# Antibody Fv variants against the thiamine biosynthesis protein ThiS

Target, ThiS from Pseudomonadota (residues unprefixed): MQVLINGEAHALEAPIELAALLQQLGYRGETFAVAHNGGFVARSEYMNTQVESGDSLEIVAPVVGG

Starting Fv (heavy chain H: and light chain L:, each numbered sequentially): VH: QVQLVQSGAEVKKPGSSVKVSCKASGGTFRNAAVSWVRQAPGQGLEWMGWIIPRFGITNYAQKFQGRVIITADESSNTAYMELNSLKSEDTAVYYCAKLERKITLYGGEKTEYIEVIWGQGTMVTVSS VL: DIVLTQTPLSLPVSLGDQASISCRSSQSLLSDNGINYLHWYLQKPGQSPKLLIYKASNRLSGVPDRFSGSGSGTDFTLKISRVEAEDLGVYFCSQDDKGGRETFGAGTKLELK

Structure prediction before any mutation:
């Protein structure tokens, strides 16, 4: 499956929870912000947000290296 | 290639304010954070705060809380730092920096590219 | 705030020497994901700082392999195996581990004897 992350195409094996995907990408802490398909995602919703084929994510952190 | 172009040098009197601009050329701030750092003559680097322009989120160093305002205009790719109630100790070069992380996943392999770009600096001199 | 202490503050060298710069943090910079959020910058005279090494040991693209970073937790080292003229300037360590609230060491001036 394929998703866009900050405008770049990414290949994933299967649908995944946003929380798990963020961990795989190396995002940590409370400073980064996420939009899923253009909509802001509250941090409390990361475990309840499924990322599926064709989805778009925007992830921004104010730290070097995420 | 992305460049950050800052506004020109300023000479200010104590008690006044300064607003420094930082414009991205050849790129955008959409997926980046913008950090502001200053350097007094002959001294080290001092972080002032950051903004995530896409979401309007800011964080300020405690030393500058109440005196600094960091804003951004995503449509013009320009960030701003305003410092109020200037003192002679605020004489410094003020830098903006753009921070962006780009990640790709191929076959379960993560490839990471880090982009950290600094503006040329803006000298602000505070004197009576 | 997390305090970063650099030693030495001035490091006179001859070209071709090995150089070693220490950065000590008042708190551990090792996050629960096993990553140290400690970075190294070089500021050449009259220029903006430039990132060399991020997350303790990762060289940014285009940084020569004579630069290496090491360390974990509170103690970090930047080494230059053979100093070249283009390496002269002031080296800063920085951290942004807690909430992206960045702090810098005072700098180490690498200069010719």
């Amino acid at each position: 499956m394929q998703v866009l992350i900050n405008g770049e195409a990414h290949a994933l094996e299967a649908p995944i929870e946003l929380a798990a995907l963020l961990q795989q990408l190396g995002y940590r802490g409370e400073t980064f912000a996420v939009a899923h398909n253009g909509g802001f995602v509250a941090r409390s919703e990361y475990m309840n947000t499924q990322v599926e084929s064709g989805d778009s994510l925007e992830i921004v952190a104010p730290v070097v290296g995420g | 290639q992305v460049q950050l172009v800052q506004s020109g040098a300023e000479v200010k009197k104590p008690g006044s304010s300064v607003k420094v601009s930082c414009k991205a050329s050849g790129g955008t701030f959409r997926n980046a954070a913008v950090s502001w750092v200053r350097q007094a003559p002959g001294q080290g680097l001092e972080w002032m705060g950051w903004i995530i322009p896409r979401f309007g989120i800011t964080n300020y160093a405690q030393k500058f809380q109440g005196r600094v305002i960091i804003t951004a205009d995503e449509s013009s790719n320009t960030a701003y730092m305003e410092l109020n109630s200037l003192k002679s100790e605020d004489t410094a070069v003020y830098y903006c920096a753009k921070l962006e992380r780009k990640i790709t996943l191929y076959g379960g392999e993560k490839t990471e590219y880090i982009e950290v770009i600094w503006g040329q600096g803006t000298m602000v001199t505070v004197s009576s | 705030d997390i305090v970063l202490t650099q030693t030495p503050l001035s490091l006179p060298v001859s070209l071709g020497d090995q150089a070693s710069i220490s950065c000590r943090s008042s708190q551990s910079l090792l996050s629960d994901n096993g990553i140290n959020y400690l970075h190294w910058y070089l500021q050449k005279p009259g220029q903006s700082p430039k990132l060399l090494i991020y997350k303790a040991s990762n060289r940014l693209s285009g940084v020569p392999d004579r630069f290496s970073g090491s360390g974990s937790g509170t103690d970090f080292t930047l080494k230059i195996s053979r100093v070249e003229a283009e390496d002269l300037g002031v080296y800063f360590c920085s951290q942004d581990d807690k909430g992206g609230r960045e702090t810098f060491g005072a700098g180490t001036k690498l200069e010719l004897k």

All structures, and every verdict on whether a change helped, hurt or preserved binding, came from computation rather than experiment.

## The target's strands and their neighboring loops

The first candidate, H:F55Y/L:G99D, was predicted to be tolerated but brought no gain, so the starting sequence remained the working design. In CDR-H2, H:Phe55 had rested on Ala33, Val34, Ala35 and Phe40, and tyrosine kept all but Val34, suggesting that either ring suited this nonpolar patch. In CDR-L3, L:Asp99 brought a negative charge near Glu30.

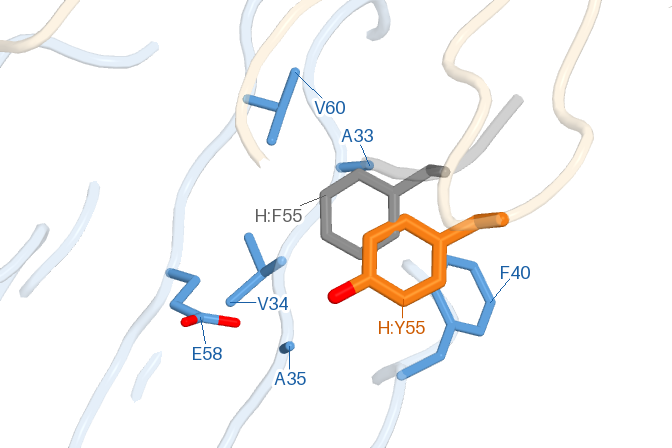
H:F55Y beside target Ala33, Val34, Ala35 and Phe40, with the old side chain in gray, the new one in orange and target residues in blue. The close-ups each come from a single predicted structure, whose polar contacts are dashed; the description keeps to bonds found in a majority of the models.

The CDR-H3 pair H:T104S/H:V116L gave a better predicted binder and became the working design. H:Thr104 had only grazed His10, whereas serine formed a hydrogen bond with Glu8. H:Leu116 made less contact with Val64 than valine had, but H:Arg101 gained Gly66 and L:Glu102 gained Val63. The new polar contact may have helped, although neither change was tested alone.

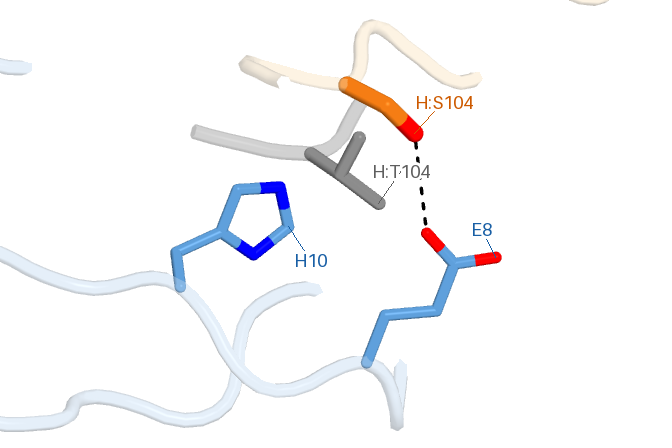
H:T104S with target Glu8 and His10.

H:N31R/H:A33G/L:K98E/L:G99E was predicted to be advantageous and was carried forward. In CDR-H1, position 31 traded contact with Val60 for packing on Asn6 and a hydrogen bond to its backbone. Removing the H:Ala33 methyl loosened contact with Pro62, yet H:Ser35 now bonded to that proline's backbone, perhaps because there was more room. L:Glu98 lay against the oppositely charged Arg28 and paired backbones with Glu30, where lysine had made no steady contact. L:Glu99 stayed peripheral, and the bond from H:Ser104 to Glu8 disappeared.

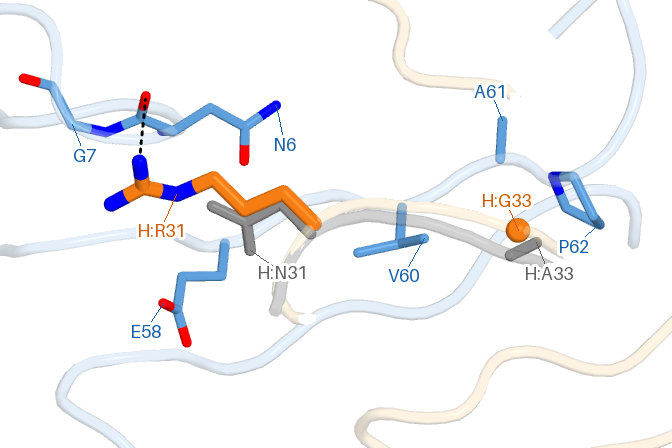
H:N31R and H:A33G with target Asn6, Glu58, Val60 and Pro62.

A far poorer predicted binder came from H:R31H/H:G33L/H:I57Y/H:I103M, which was set aside. H:His31 hydrogen-bonded to Glu58, and H:Tyr57 in CDR-H2 added Ala33 to its Phe40 contact. H:Leu33 pressed on Pro62, while H:Ser35 and H:Ile52 lost their hold on it, which suggested crowding. In CDR-H3, methionine kept the Leu25 contact of H:Ile103 but missed Tyr27.

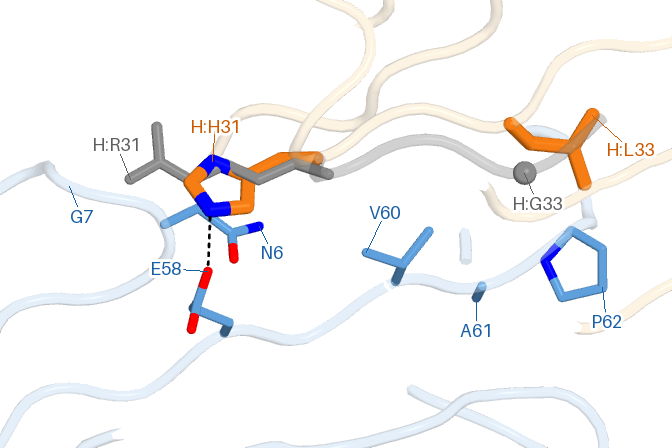
H:R31H and H:G33L with target Asn6, Glu58, Val60 and Pro62.

## Arg28 and the C-terminal tail

H:I51G/H:F55S/H:Y106G/L:D96N was predicted to be severely damaging and was dropped. In CDR-L3, L:Asn96 preserved the aspartate's backbone-mediated bonds to Arg28 and Gly65 but could not form its salt bridge with Arg28. H:Ser55 retained only Phe40 of the nonpolar patch. The two glycines replaced residues with little or no target contact, though they may have loosened their loops.

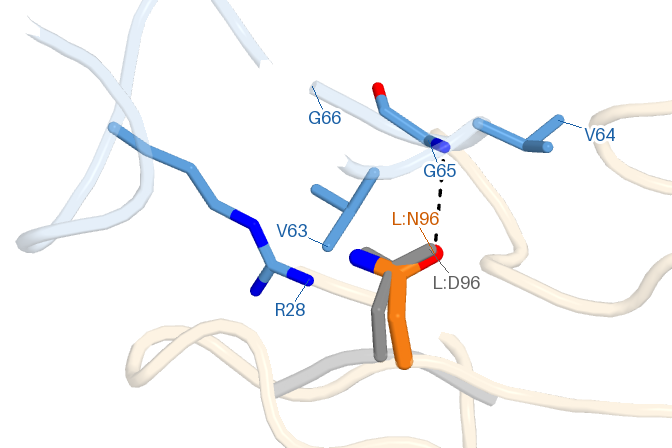
L:D96N with target Arg28, Val63 and Gly65.

Predicted binding was essentially unchanged by H:L99F/L:E98Y, and the working design stood. In CDR-H3, phenylalanine extended the leucine's packing on Val63 and Val64 to Ala61 and Pro62. L:Tyr98 kept Arg28 and the backbone pairing with Glu30, which needs no particular side chain, and added Gly29. The wider contact brought no net benefit, and L:Lys55 lost its bond to Gly65.

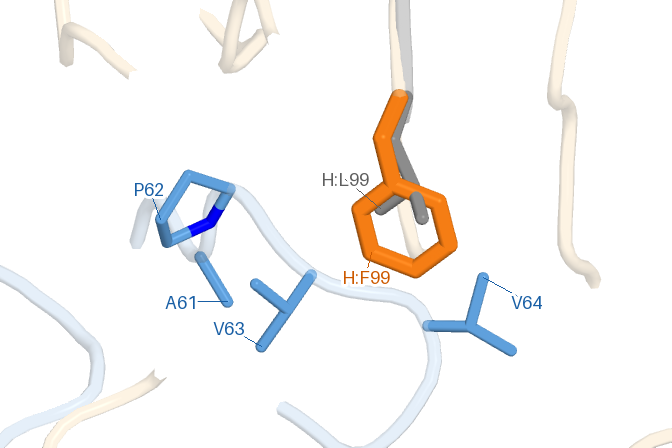
H:L99F with target Ala61, Pro62, Val63 and Val64.

## Glu58 and the surface around Leu25

Candidate H:R31H/H:L105I/H:K110T was a better predicted binder and replaced the working design. Histidine gave up the arginine's backbone bond to Asn6 but packed on both Asn6 and Glu58, hydrogen-bonding to the latter. In CDR-H3, H:Ile105 added His10 to the leucine's Leu25 contact, and H:Thr110 settled on Leu25, which lysine had merely brushed. H:Arg101 bonded to the Leu25 backbone and H:Ile103 paired with His10, consistent with a better seated loop. H:His31 was therefore unlikely to have caused the earlier four-change loss by itself.

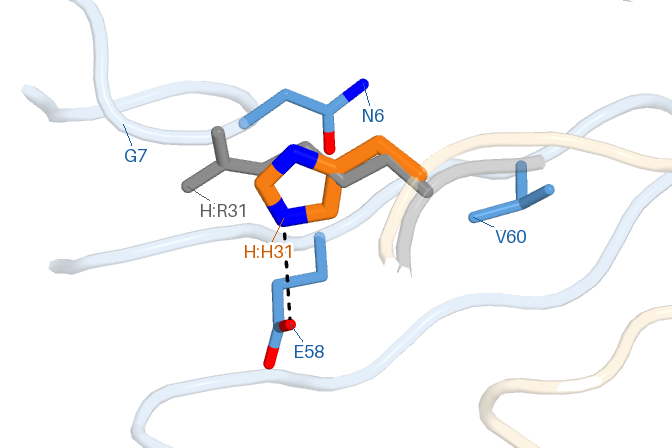
H:R31H with target Asn6 and Glu58.

H:R54Y/H:L99N/L:D97I was predicted to be damaging and was not kept. H:Tyr54 in CDR-H2 lay on Ala35 and Glu58 but gave up the arginine's salt bridge. H:Asn99 exchanged packing on Pro62, Val63 and Val64 for a hydrogen bond to the Val63 backbone, probably a poor trade on such a hydrophobic stretch. L:Ile97 lost the aspartate's faint contacts with Arg28 and Thr31.

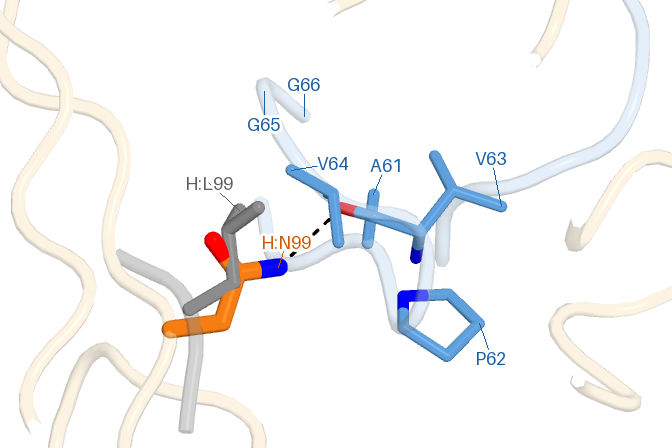
H:L99N with target Pro62, Val63 and Val64.

With H:S35N/H:R54W/H:I57V/H:I105P, the candidate was a much poorer predicted binder and was discarded. H:Asn35 still bonded to Pro62 and H:Val57 still touched Phe40, but Glu58 lost its salt bridges with both H:Arg54 and H:Arg30. H:Pro105 left His10 and Leu25 for Ile5, Glu8 and Tyr27, suggesting that the rigid residue had rearranged CDR-H3.

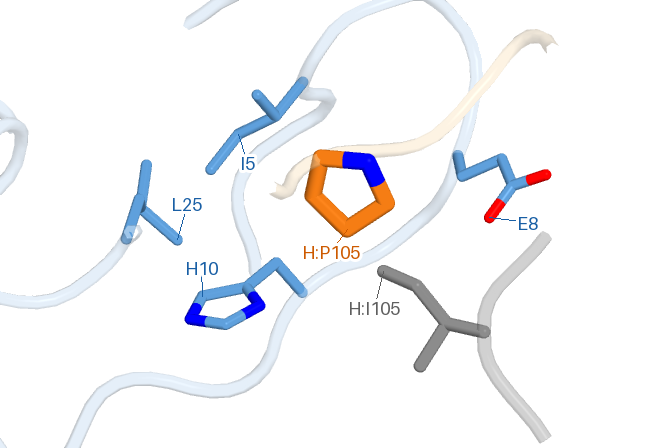
H:I105P with target Ile5, Glu8, His10 and Leu25, the old binder overlaid on the new pose.

H:W50N/H:I103V/L:K55N/L:E99D yielded a poorer predicted binder, leaving the working design in place. H:Val103 kept Leu25 and the bond to His10 but no longer reached Tyr27. In CDR-L2, L:Asn55 lost the lysine's hydrogen bond to Gly65, plausibly because it was too short. H:Asn50 still met Pro62, with a much smaller side chain than tryptophan, and L:Asp99 sat near the like-charged Glu30.

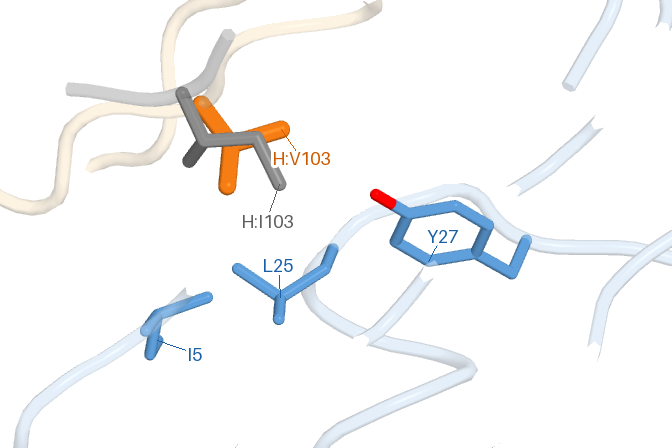
H:I103V with target Ile5, Leu25 and Tyr27.

The pair H:R101K/L:D97H was predicted to be damaging and was not adopted. H:Arg101 had hydrogen-bonded to Tyr27 and the Leu25 backbone while packing on the tyrosine. Lysine bonded instead to the backbones of Val64 and Gly66, so the flat, multi-donor guanidinium group seemed to matter beyond its charge. L:His97 made no steady contact, and L:Tyr37 came away from Arg28.

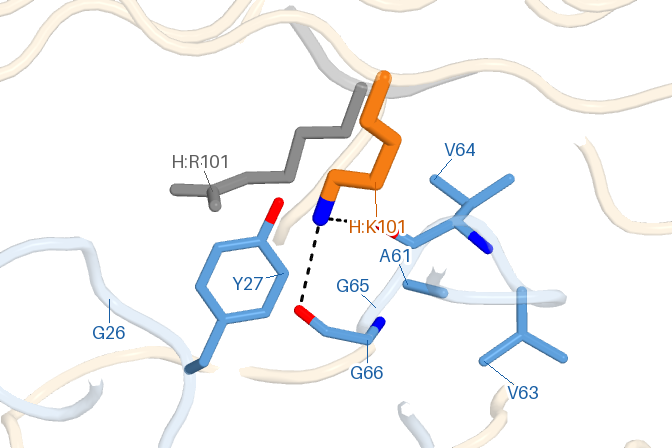
H:R101K with target Tyr27, Val64 and Gly66.

H:H31R/H:Y113E/L:E102I was a poorer predicted binder and was passed over. The restored H:Arg31 bonded to the Asn6 backbone and formed a salt bridge with Glu58, replacing the histidine's packing and hydrogen bond there. L:Ile102 touched Val63 as glutamate had, and H:113 made no steady contact in either form. The contacts did not explain the decline.

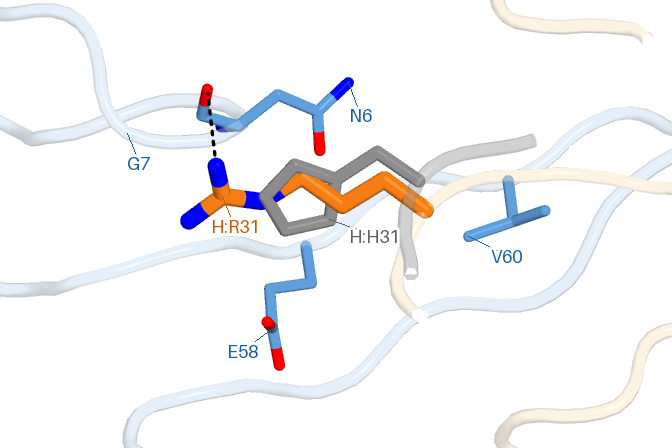
H:H31R with target Asn6 and Glu58.

## The nonpolar surfaces around Phe40 and Pro62

H:R30I/H:F55L/H:I103A was predicted to be damaging, so the working design was retained. H:Ile30 could not replace the arginine's salt bridge with Glu58, and that of H:Arg54 was lost too. H:Leu55 covered only Ala33 of the four residues under phenylalanine, while H:Ala103 kept Leu25 but lost Tyr27 and His10. A new salt bridge between H:Lys102 and Glu8 apparently did not compensate.

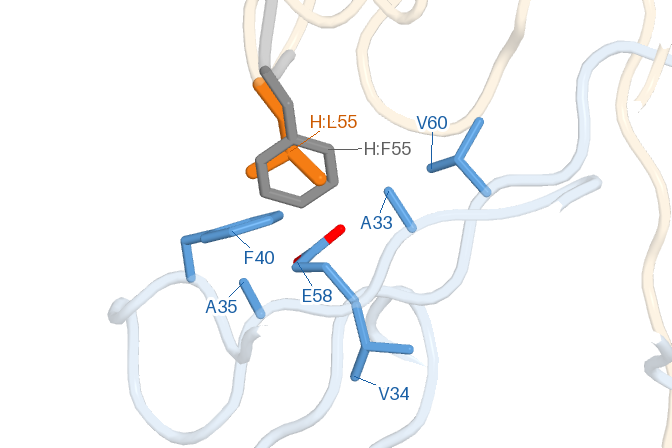
H:F55L with target Ala33, Val34, Ala35 and Phe40.

Heavy damage to binding was predicted for H:G33R/H:S104K/L:D96L, which was rejected. L:Leu96 still packed on Val63 but forfeited the aspartate's salt bridge and hydrogen bonds with Arg28 and Gly65, a likely cost. H:Arg33 packed on Pro62 and bonded to its backbone, putting bulk where glycine had left space. H:Lys104, like serine, only skimmed His10.

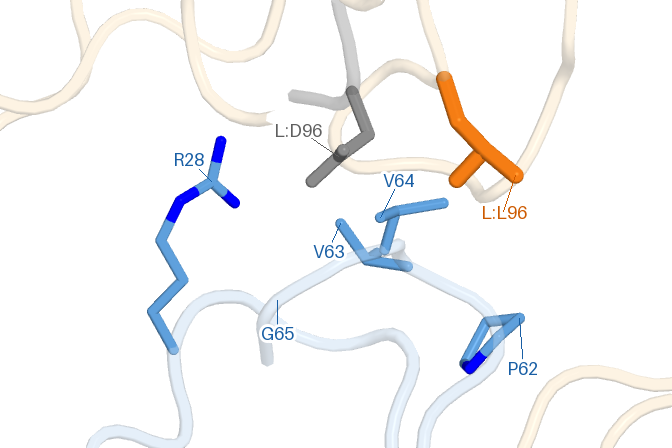
L:D96L with target Arg28, Val63 and Gly65.

H:H31N/H:G33A/L:Y37L was a far poorer predicted binder and went no further. H:Asn31 touched Glu58 and Val60 but lacked the histidine's hydrogen bond and Asn6 contact, and H:Ala33 again packed on Pro62. In CDR-L1, L:Leu37 kept the tyrosine's partners, Arg28 and Gly65. H:Arg101 lost its bonds to Leu25 and Tyr27, hinting that these modest changes had shifted the wider fit.

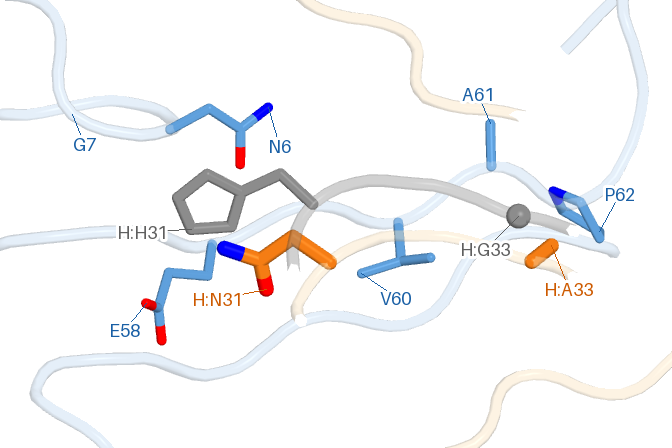
H:H31N and H:G33A with target Asn6, Glu58, Val60 and Pro62.

H:L99I/L:G100Y/L:E102Q was predicted to be strongly damaging and was left aside. In CDR-L3, L:Gly100 had scarcely met Thr31 and Val63, whereas tyrosine lodged among Arg28, Thr31, Phe32, Ala61 to Val63 and Gly66, with hydrogen bonds to the Arg28 and Gly66 backbones. L:Gln102 kept Val63, but both H:Ile99 and L:Tyr54 lost Val64. Despite its many contacts, the new ring may have displaced the target's tail.

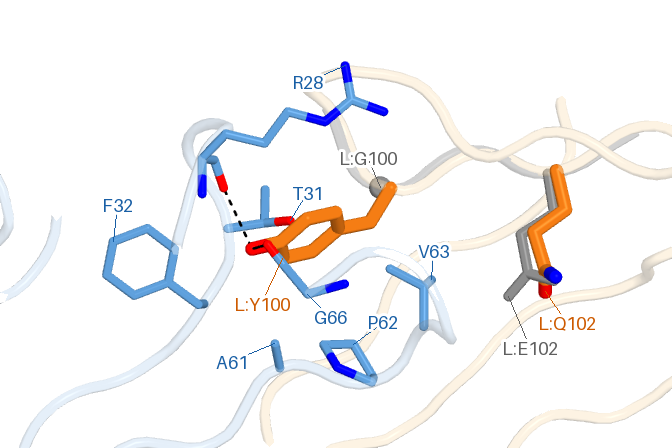
L:G100Y and L:E102Q with target Arg28, Thr31, Phe32, Val63 and Gly66.

A poorer predicted binder resulted from H:F55M/H:L116V/L:E99Y, and it was not taken up. H:Met55 covered Ala33 to Ala35 but swapped Phe40 for Glu58, losing a ring-to-ring contact that may have been useful. H:Val116 lost the leucine's slight touch on Val64, and L:Tyr99 packed on Glu30, which glutamate had only grazed.

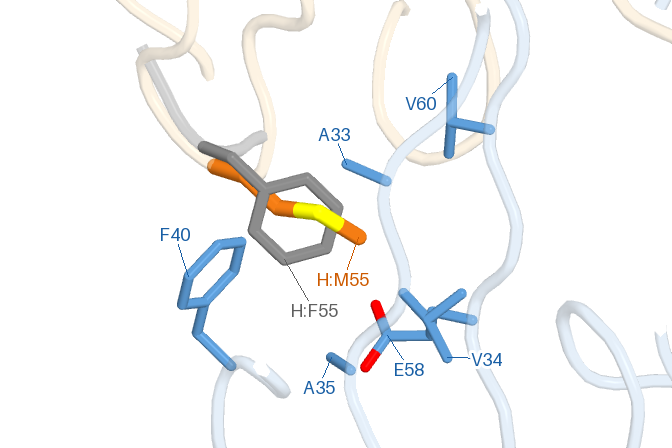
H:F55M with target Ala33, Val34, Ala35, Phe40 and Glu58.

## Requirements of the interface

The best design carried H:N31H/H:A33G/H:T104S/H:L105I/H:K110T/H:V116L/L:K98E/L:G99E. It was a far better predicted binder than the start, and its interface was modelled with confidence.

Its sequence was: VH: QVQLVQSGAEVKKPGSSVKVSCKASGGTFRHAGVSWVRQAPGQGLEWMGWIIPRFGITNYAQKFQGRVIITADESSNTAYMELNSLKSEDTAVYYCAKLERKISIYGGETTEYIELIWGQGTMVTVSS VL: DIVLTQTPLSLPVSLGDQASISCRSSQSLLSDNGINYLHWYLQKPGQSPKLLIYKASNRLSGVPDRFSGSGSGTDFTLKISRVEAEDLGVYFCSQDDEEGRETFGAGTKLELK

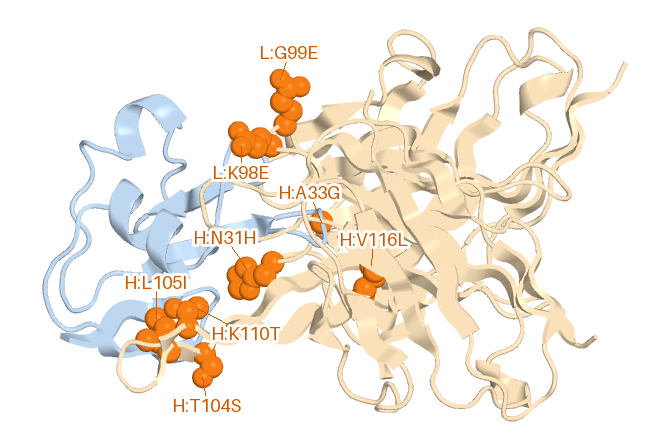
The final complex, with the target in pale blue, the binder in pale orange and side chains that differ from the start as orange spheres.

Because changes always came in groups, preferences at single positions remained inferences. The predictions favored complementary polar partners for two target charges: H:Arg30, H:Arg54 and H:His31 around Glu58, and L:Asp96 against Arg28. They favored an aromatic ring at H:55 over Ala33 to Ala35 and Phe40, and leucine or phenylalanine at H:99 against Pro62 to Val64. The Leu25 and Tyr27 surface was best served by H:Arg101, with compact, branched side chains at H:103, H:105 and H:110. H:Ser35 and L:Lys55 supplied hydrogen bonds to the backbone of the tail.

The predictions argued against filling the space left by H:Gly33 and L:Gly100, shortening H:Ile103, placing proline at H:105 or removing the salt bridges. Extra contacts offered no predicted advantage when they came at the expense of these anchors.